# Designing a minibinder for glutamyl-tRNA amidotransferase

The target is bacterial glutamyl-tRNA amidotransferase.

Target sequence: MSLQEQISAALKDAMRARDEVKMSTLRLVLTAIKKREKEARSLLEDQEVISVITTQIKQRRESIEQYRQAGREDLAQTEESELQILQGYMPEQVSEEEISNTLDEIIAEVGAASMKDMGTVMKAAMAKLAGKAEGGAINAMVKEKLSS

Starting binder, 65 residues: MSIEKKELLALIIELEVRAHARGKKLDDDELHAIFKYIKYTGVKPEDEPWKEKAAIVEELKKKLA

In silico complex, binder last:
Amino acid sequence: MSLQEQISAALKDAMRARDEVKMSTLRLVLTAIKKREKEARSLLEDQEVISVITTQIKQRRESIEQYRQAGREDLAQTEESELQILQGYMPEQVSEEEISNTLDEIIAEVGAASMKDMGTVMKAAMAKLAGKAEGGAINAMVKEKLSS
Amino acid sequence: MSIEKKELLALIIELEVRAHARGKKLDDDELHAIFKYIKYTGVKPEDEPWKEKAAIVEELKKKLA
């Protein structure tokens, strides 16, 4: 069962359970998937669905920070609940050591030698590590590995 | 109009009708729901849905009075 099918089934279950927070969260993911499918003129693969979810997780962390800085803990808590729902659809996180090893393999595979290759390495890294590691951590490690 | 923009417009109208029935403006939770839709789906409401929203909301307010 594809991740998109999994999310669609979970939305139906949330509707039957009248779980409003989960319904709202999963609808926003499915809407973003459909929008991206129109733009790409093709169905999304699981990796691309993970990318949609990763983006929404990042956006919710930004909202949580902004709401807490504004003294709006009530809104921040709503976003936190939705964030935790989204995290349940992400693959298990890999260790920093596993990220480093994966990046070394990618760098060798694409023949990367310097920061000029950053875009090529990042594209490949995100394809293999999307949802398993934070994009910021991947970015920092790629910069470190290519900066010599 | 894209499906995403139609959904956003429908959400805005629903929330404004509810607020009108209460005799108040949109509350923070209602504004939050609209902002979440825009932010998390990436829909860009800048031109068409917002202009149509104002006219539609005014027409509905007349019917509810």

Every structure and binding outcome here is a computed prediction, not a measurement.

## Ile3 to Glu, Ile13 to Met, Lys39 to Met

Problem: Would these substitutions in helices 1 and 2 strengthen how the binder grips the target?

Solution: No, the predicted grip is weaker than that of the parent sequence, meaning the best design so far, here the starting binder. Neither has a reliable placement on the target, so contacts cannot explain the difference.

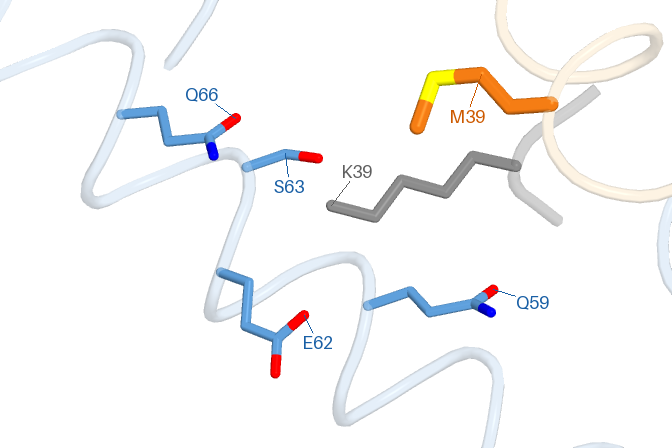
Lys39 to Met with the target's Gln59, Glu62, Ser63 and Gln66, showing the old side chain in gray, the new in orange and target residues in blue. The close-ups each come from a single predicted structure, whose polar contacts are dashed; a bond that most other predictions lack is treated as absent in the text.

## Ile3 to Val, Lys39 to Gly, Tyr40 to Leu

Problem: Tell me plainly whether shrinking these side chains helps or harms binding.

Solution: It harms predicted binding. The placement remains uncertain, leaving no contacts to compare. Glycine generally destabilizes helices, so it may loosen helix 2.

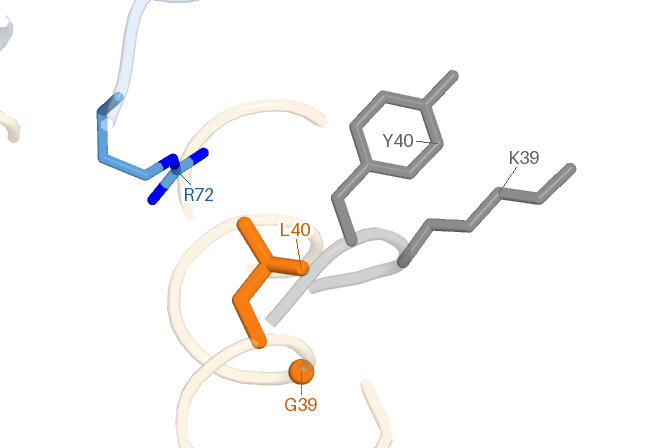
Tyr40 to Leu and Lys39 to Gly with the target's Arg72, the old binder overlaid on the new pose.

## Asp29 to Asn, His32 to Phe, Tyr40 to Val

Problem: Do these helix 2 substitutions confer improved recognition of the target?

Solution: No, predicted recognition worsens. The mutant gives up a charge and two side chains capable of hydrogen bonding, but without a trustworthy complex the cause stays unknown.

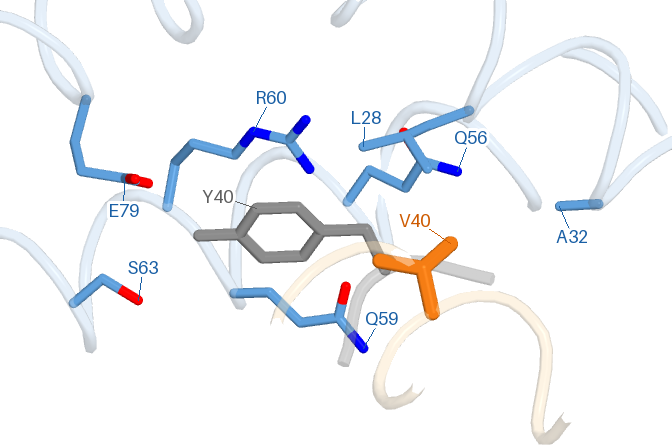
Tyr40 to Val with target residues including Gln56, Arg60, Ser63 and Glu79.

## Ile13 to Met, Phe35 to Tyr

Problem: Would this pair, in helices 1 and 2, strengthen the grip?

Solution: Yes, it strengthens predicted binding, and the binder now settles into a definite position. Met13 makes no lasting target contact, while Tyr35 grazes the target's Ser63, Gln66 and Tyr67. Its added hydroxyl may suit that polar patch, but such light contact explains little, and neither substitution can take sole credit. This mutant becomes the parent sequence.

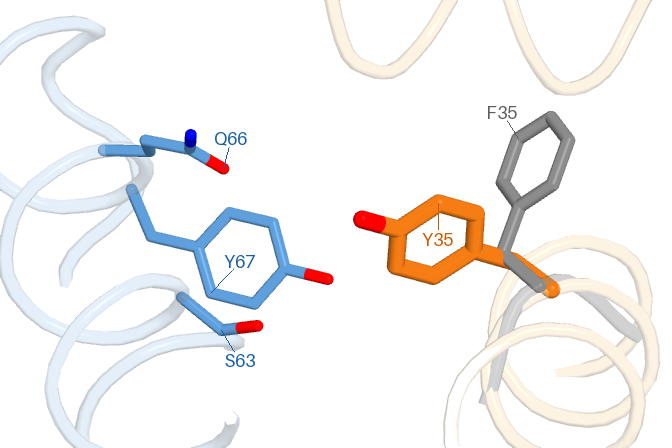
Phe35 to Tyr with the target's Ser63, Gln66 and Tyr67.

## Glu4 to Gln, His32 to Asn

Problem: Do these polar replacements in helices 1 and 2 help or harm binding?

Solution: They harm predicted binding greatly, and the placement becomes uncertain. In the parent sequence, Glu4 rests against the target's Thr31 and Lys35. His32 hydrogen bonds to the target's Tyr67 and Glu79 and nestles against Leu75. Asparagine can hydrogen bond too, but may be too small to replace the ring.

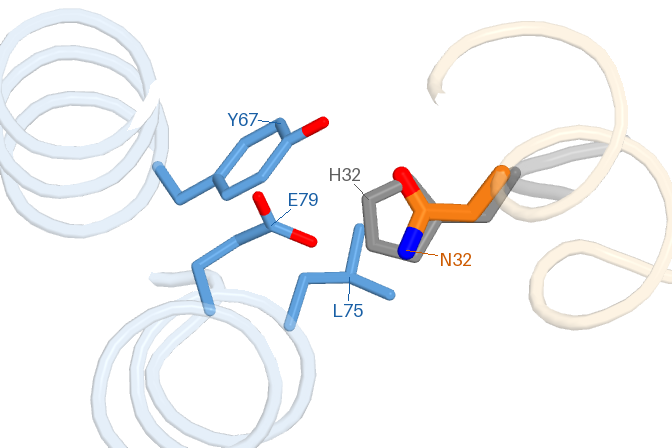
His32 to Asn, overlaid on the parent pose, with the target's Tyr67, Leu75 and Glu79.

## Glu7 to Gln, Asp28 to Glu, Tyr40 to Met

Problem: Does this combination across helices 1 and 2 improve recognition?

Solution: No, predicted recognition worsens sharply, with no dependable complex. The parent's Glu7 hydrogen bonds to the target's Thr31 and pairs with Lys34, while Asp28 pairs with the target's Arg72. Tyr40 lies against the target's Leu28, Gln56, Gln59 and Arg60, and hydrogen bonds to Ser63 and Glu79. Methionine has neither ring nor hydroxyl, making it a plausible culprit.

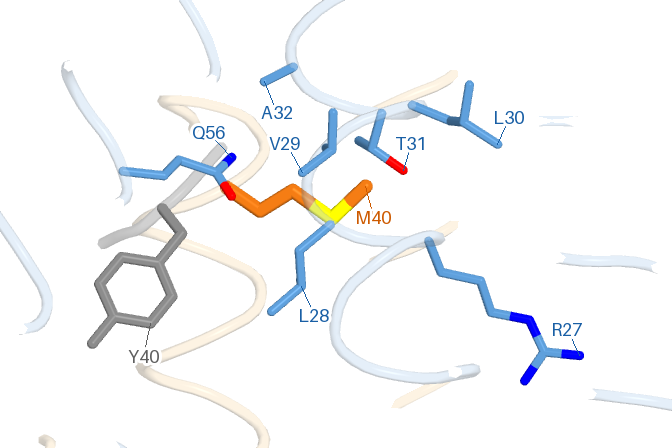
Tyr40 to Met, overlaid on the parent pose, with target residues including Leu28, Thr31 and Gln56.

## Glu7 to Met, Lys36 to Arg, Lys39 to Met

Problem: Would these replacements of charged residues tighten the grip?

Solution: No, the modelled grip weakens and the placement is unreliable. Met7 cannot reproduce Glu7's polar contacts, nor Met39 the side-chain hydrogen bond from Lys39 to the target's Ser63. Lys36 forms salt bridges with the target's Glu79 and Glu82; arginine keeps the charge but changes the shape. Their separate effects are unresolved.

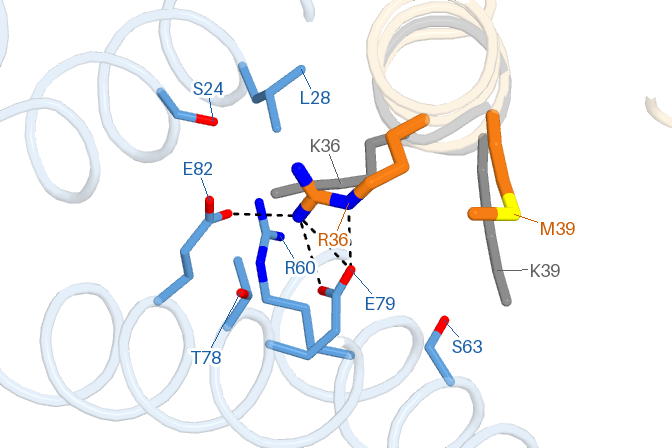
Lys36 to Arg and Lys39 to Met with target residues including Ser63, Glu79 and Glu82.

## Glu7 to Thr, Tyr40 to Asp

Problem: Plainly, do these shorter side chains help or harm?

Solution: They harm predicted binding severely, leaving no reliable placement. Threonine cannot form Glu7's salt bridge with the target's Lys34. Aspartate removes Tyr40's broad ring and would bring a negative charge toward the target's Glu79, probably a poor match.

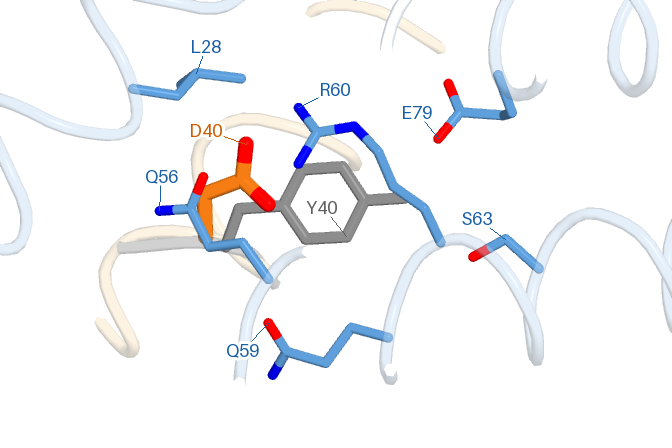
Tyr40 to Asp, overlaid on the parent pose, with target residues including Leu28, Ser63 and Glu79.

## Ile3 to Asn, Lys36 to Leu, Lys39 to Gln

Problem: Do these neutral replacements confer improved recognition?

Solution: No, recognition is predicted to be much worse, and the binder's position is uncertain. Ile3 only brushes the target's Lys34 and Lys38, while Lys39 contacts the target's Gln59 and Ser63. The likelier loss is Lys36, since leucine offers no charge to the target's Glu79 and Glu82.

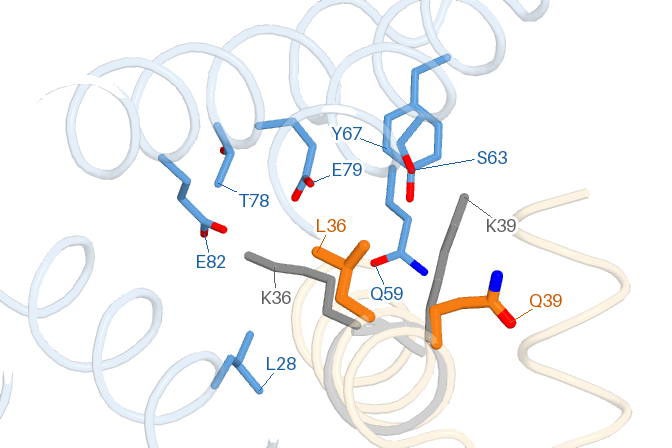
Lys36 to Leu and Lys39 to Gln, overlaid on the parent pose, with target residues including Gln59, Glu79 and Glu82.

## Asp28 to Asn, Tyr37 to Arg, Leu64 to Ala

Problem: Would these substitutions in helices 2 and 3 strengthen the grip?

Solution: No, they weaken the predicted grip, and no reliable complex emerges. Asparagine forfeits the charge that pairs Asp28 with the target's Arg72. Tyr37 covers the target's Leu28 and Thr31, an uncharged patch that may suit arginine poorly. Alanine has less reach than Leu64, which meets the target's Tyr67. Any could contribute.

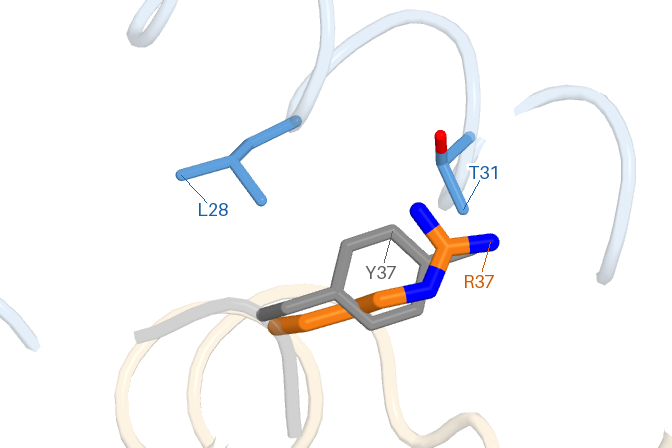
Tyr37 to Arg with the target's Leu28 and Thr31.

## Lys36 to Ile, Tyr37 to Leu

Problem: Do these hydrophobic neighbours in helix 2 help or harm binding?

Solution: They do great harm to predicted binding, and the placement is again doubtful. Isoleucine cannot form Lys36's salt bridges, and leucine offers less surface than Tyr37 to the target's Leu28 and Thr31. Both mutants that uncharge position 36 fare badly, suggesting that the target's glutamates favor a positive partner.

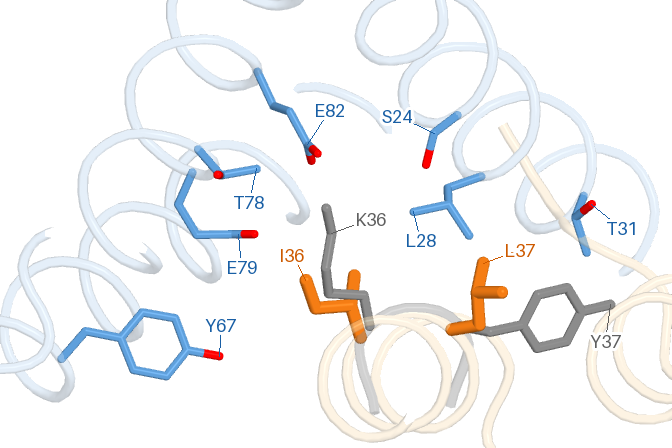
Lys36 to Ile and Tyr37 to Leu, overlaid on the parent pose, with target residues including Leu28, Thr31, Glu79 and Glu82.

## Glu4 to Lys, Asp28 to Glu, Leu64 to Phe

Problem: Does one substitution in each helix improve recognition?

Solution: No, predicted recognition is about the same, and the parent sequence stays. Position 4 trades the target's Thr31 and Lys35 for Lys34, and position 64 trades the target's Tyr67 for Leu75. Glu28 keeps the Arg72 salt bridge but approaches the target's like-charged Asp74. His32 loses its contacts with the target's Glu79, and Lys39 its packing against Gln59. Contacts rearrange without net benefit.

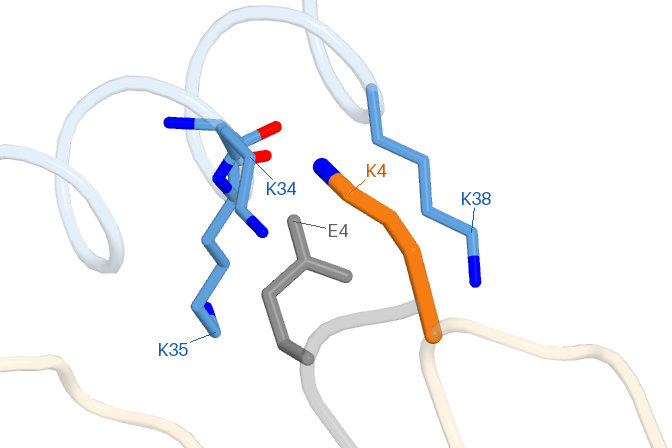
Glu4 to Lys with the target's Lys34, Lys35 and Lys38, the old binder overlaid on the new pose.

## Glu4 to Arg, Asp28 to Glu

Problem: Would these longer charged side chains strengthen the grip?

Solution: No, the expected grip weakens and the placement becomes uncertain. Arg4 would face the target's lysines, yet the preceding mutant tolerates both a positive charge there and Glu28. Repulsion alone is therefore an incomplete explanation; arginine's shape or the absence of Phe64 might matter.

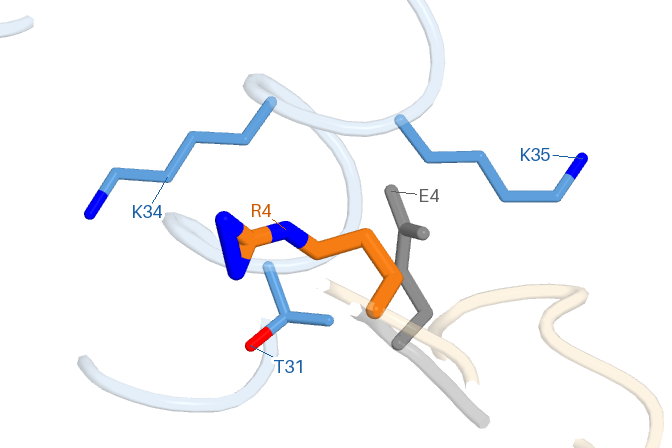
Glu4 to Arg with the target's Thr31, Lys34 and Lys35.

## His32 to Phe, Tyr35 to Leu, Lys39 to Glu

Problem: Tell me whether these helix 2 substitutions help or harm.

Solution: They harm predicted binding badly, with no trustworthy placement. Phenylalanine keeps a ring but cannot make His32's hydrogen bonds to the target's Tyr67 and Glu79. Leu35 removes a lightly engaged tyrosine, and Glu39 reverses the charge beside the target's Gln59 and Ser63. The blame cannot be divided.

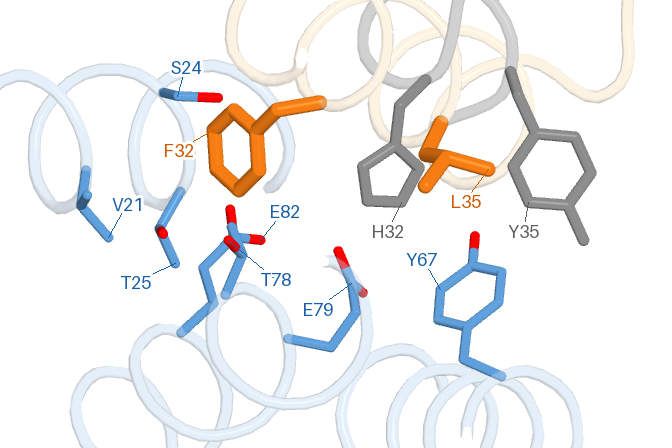
His32 to Phe and Tyr35 to Leu, overlaid on the parent pose, with target residues including Tyr67, Thr78 and Glu79.

## Ile3 to Glu, Lys39 to Met, Trp50 to Tyr

Problem: Do these substitutions, spread over all three helices, improve recognition?

Solution: Yes, predicted recognition improves greatly, and this mutant becomes the parent sequence. Glu3 loses Ile3's faint contacts, and position 50, in helix 3, has no consistent target contact before or after. Met39 keeps the packing and backbone hydrogen bond with the target's Gln59, but loses the bond to Ser63.

Elsewhere, Met13 now meets the target's Gln66 and Tyr67, and Glu16 hydrogen bonds to that tyrosine. Glu4 releases the target's Thr31 and Lys35, and Glu7 loses its bond to Thr31. The benefit may thus be indirect, through how helix 1 sits. Glu3 and Met39 also appear in the unsuccessful first mutant, so context seems to matter.

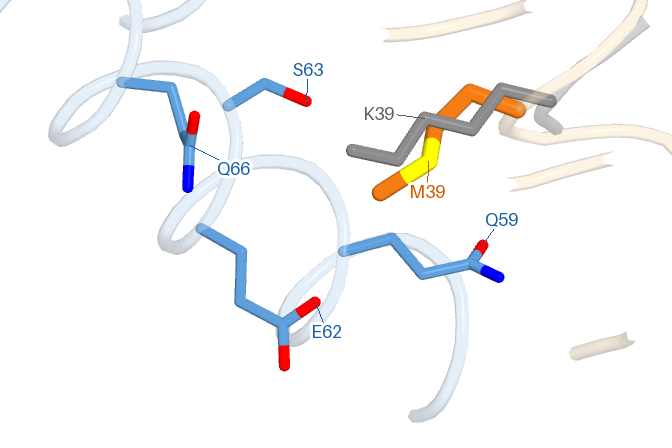
Lys39 to Met with the target's Gln59, Glu62, Ser63 and Gln66.

## Glu16 to Leu, His20 to Arg

Problem: Would this helix 1 pair strengthen the grip?

Solution: No, the predicted grip weakens drastically and the placement turns unreliable. Glu16 lies against the target's Tyr67 and Leu75, hydrogen bonds to Tyr67 and shares a backbone hydrogen bond with Arg72. Leucine lacks its polar tip. His20 leans on the target's Arg72, where another arginine could be repelled.

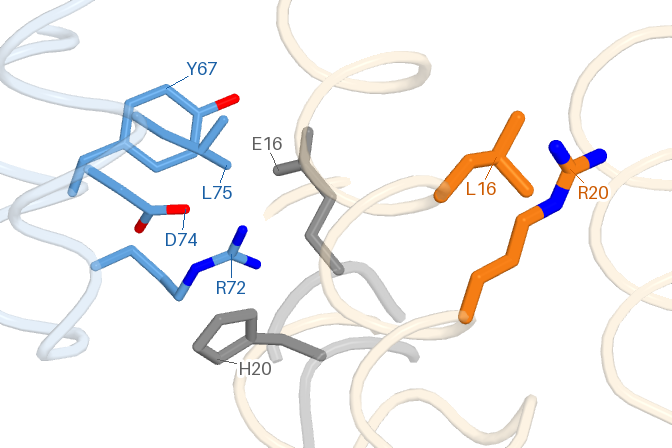
Glu16 to Leu and His20 to Arg, overlaid on the parent pose, with the target's Tyr67, Arg72, Asp74 and Leu75.

## Glu16 to Gln, Tyr35 to Leu, Met39 to Gln

Problem: Do these substitutions in helices 1 and 2 help or harm binding?

Solution: They harm predicted binding greatly, and the binder shifts. Positions 16 and 35 disengage, including Tyr35's hydrogen bond to the target's Ser63 and its packing against Tyr67. Met13 and His20 lose their contacts too. Gln39 bonds to Ser63 instead of Gln59, while Glu4, Glu7 and His32 gain polar contacts with the target's Lys38, Thr31 and Tyr67, respectively. These apparently cannot replace the lost cluster.

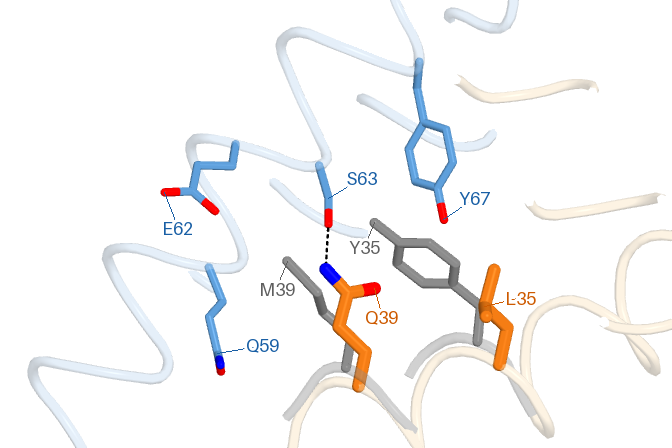
Met39 to Gln and Tyr35 to Leu with the target's Gln59, Glu62, Ser63 and Tyr67.

## The resulting design and the target's preferences

The best design carries Ile3 to Glu, Ile13 to Met, Phe35 to Tyr, Lys39 to Met and Trp50 to Tyr. It is predicted to bind far better than the start, with a confidently modelled interface.

Final sequence: MSEEKKELLALIMELEVRAHARGKKLDDDELHAIYKYIMYTGVKPEDEPYKEKAAIVEELKKKLA

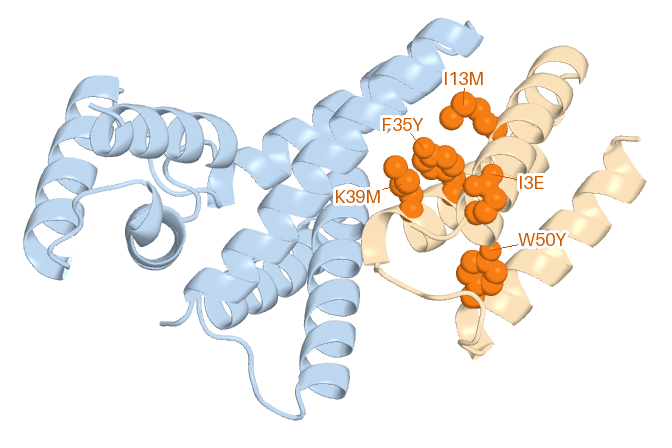
The whole final complex, with the target pale blue, the binder pale orange and side chains that differ from the start as orange spheres.

Because substitutions always come in groups, preferences at single positions are inferences. Along helix 2, the predictions favor rings that also hydrogen bond: His32 to the target's Glu79, Tyr35 to Ser63, and Tyr40 to both. They favor positive Lys36 facing the target's Glu82, Met39 against Gln59, and Tyr37 and Thr41 covering the Leu28 and Thr31 patch.

Around the target's Tyr67 and Arg72, they favor Met13 and His20 for packing, Glu16 for hydrogen bonding, and an acidic residue at binder position 28. In the loop, Lys44 and Asp47 pair with the target's Glu39 and Lys35, though neither is varied here.

The predictions argue against replacing the rings at binder positions 35, 37 and 40 with nonaromatic side chains, removing the charge at 16 or 36, and giving position 32 only a ring or only polarity.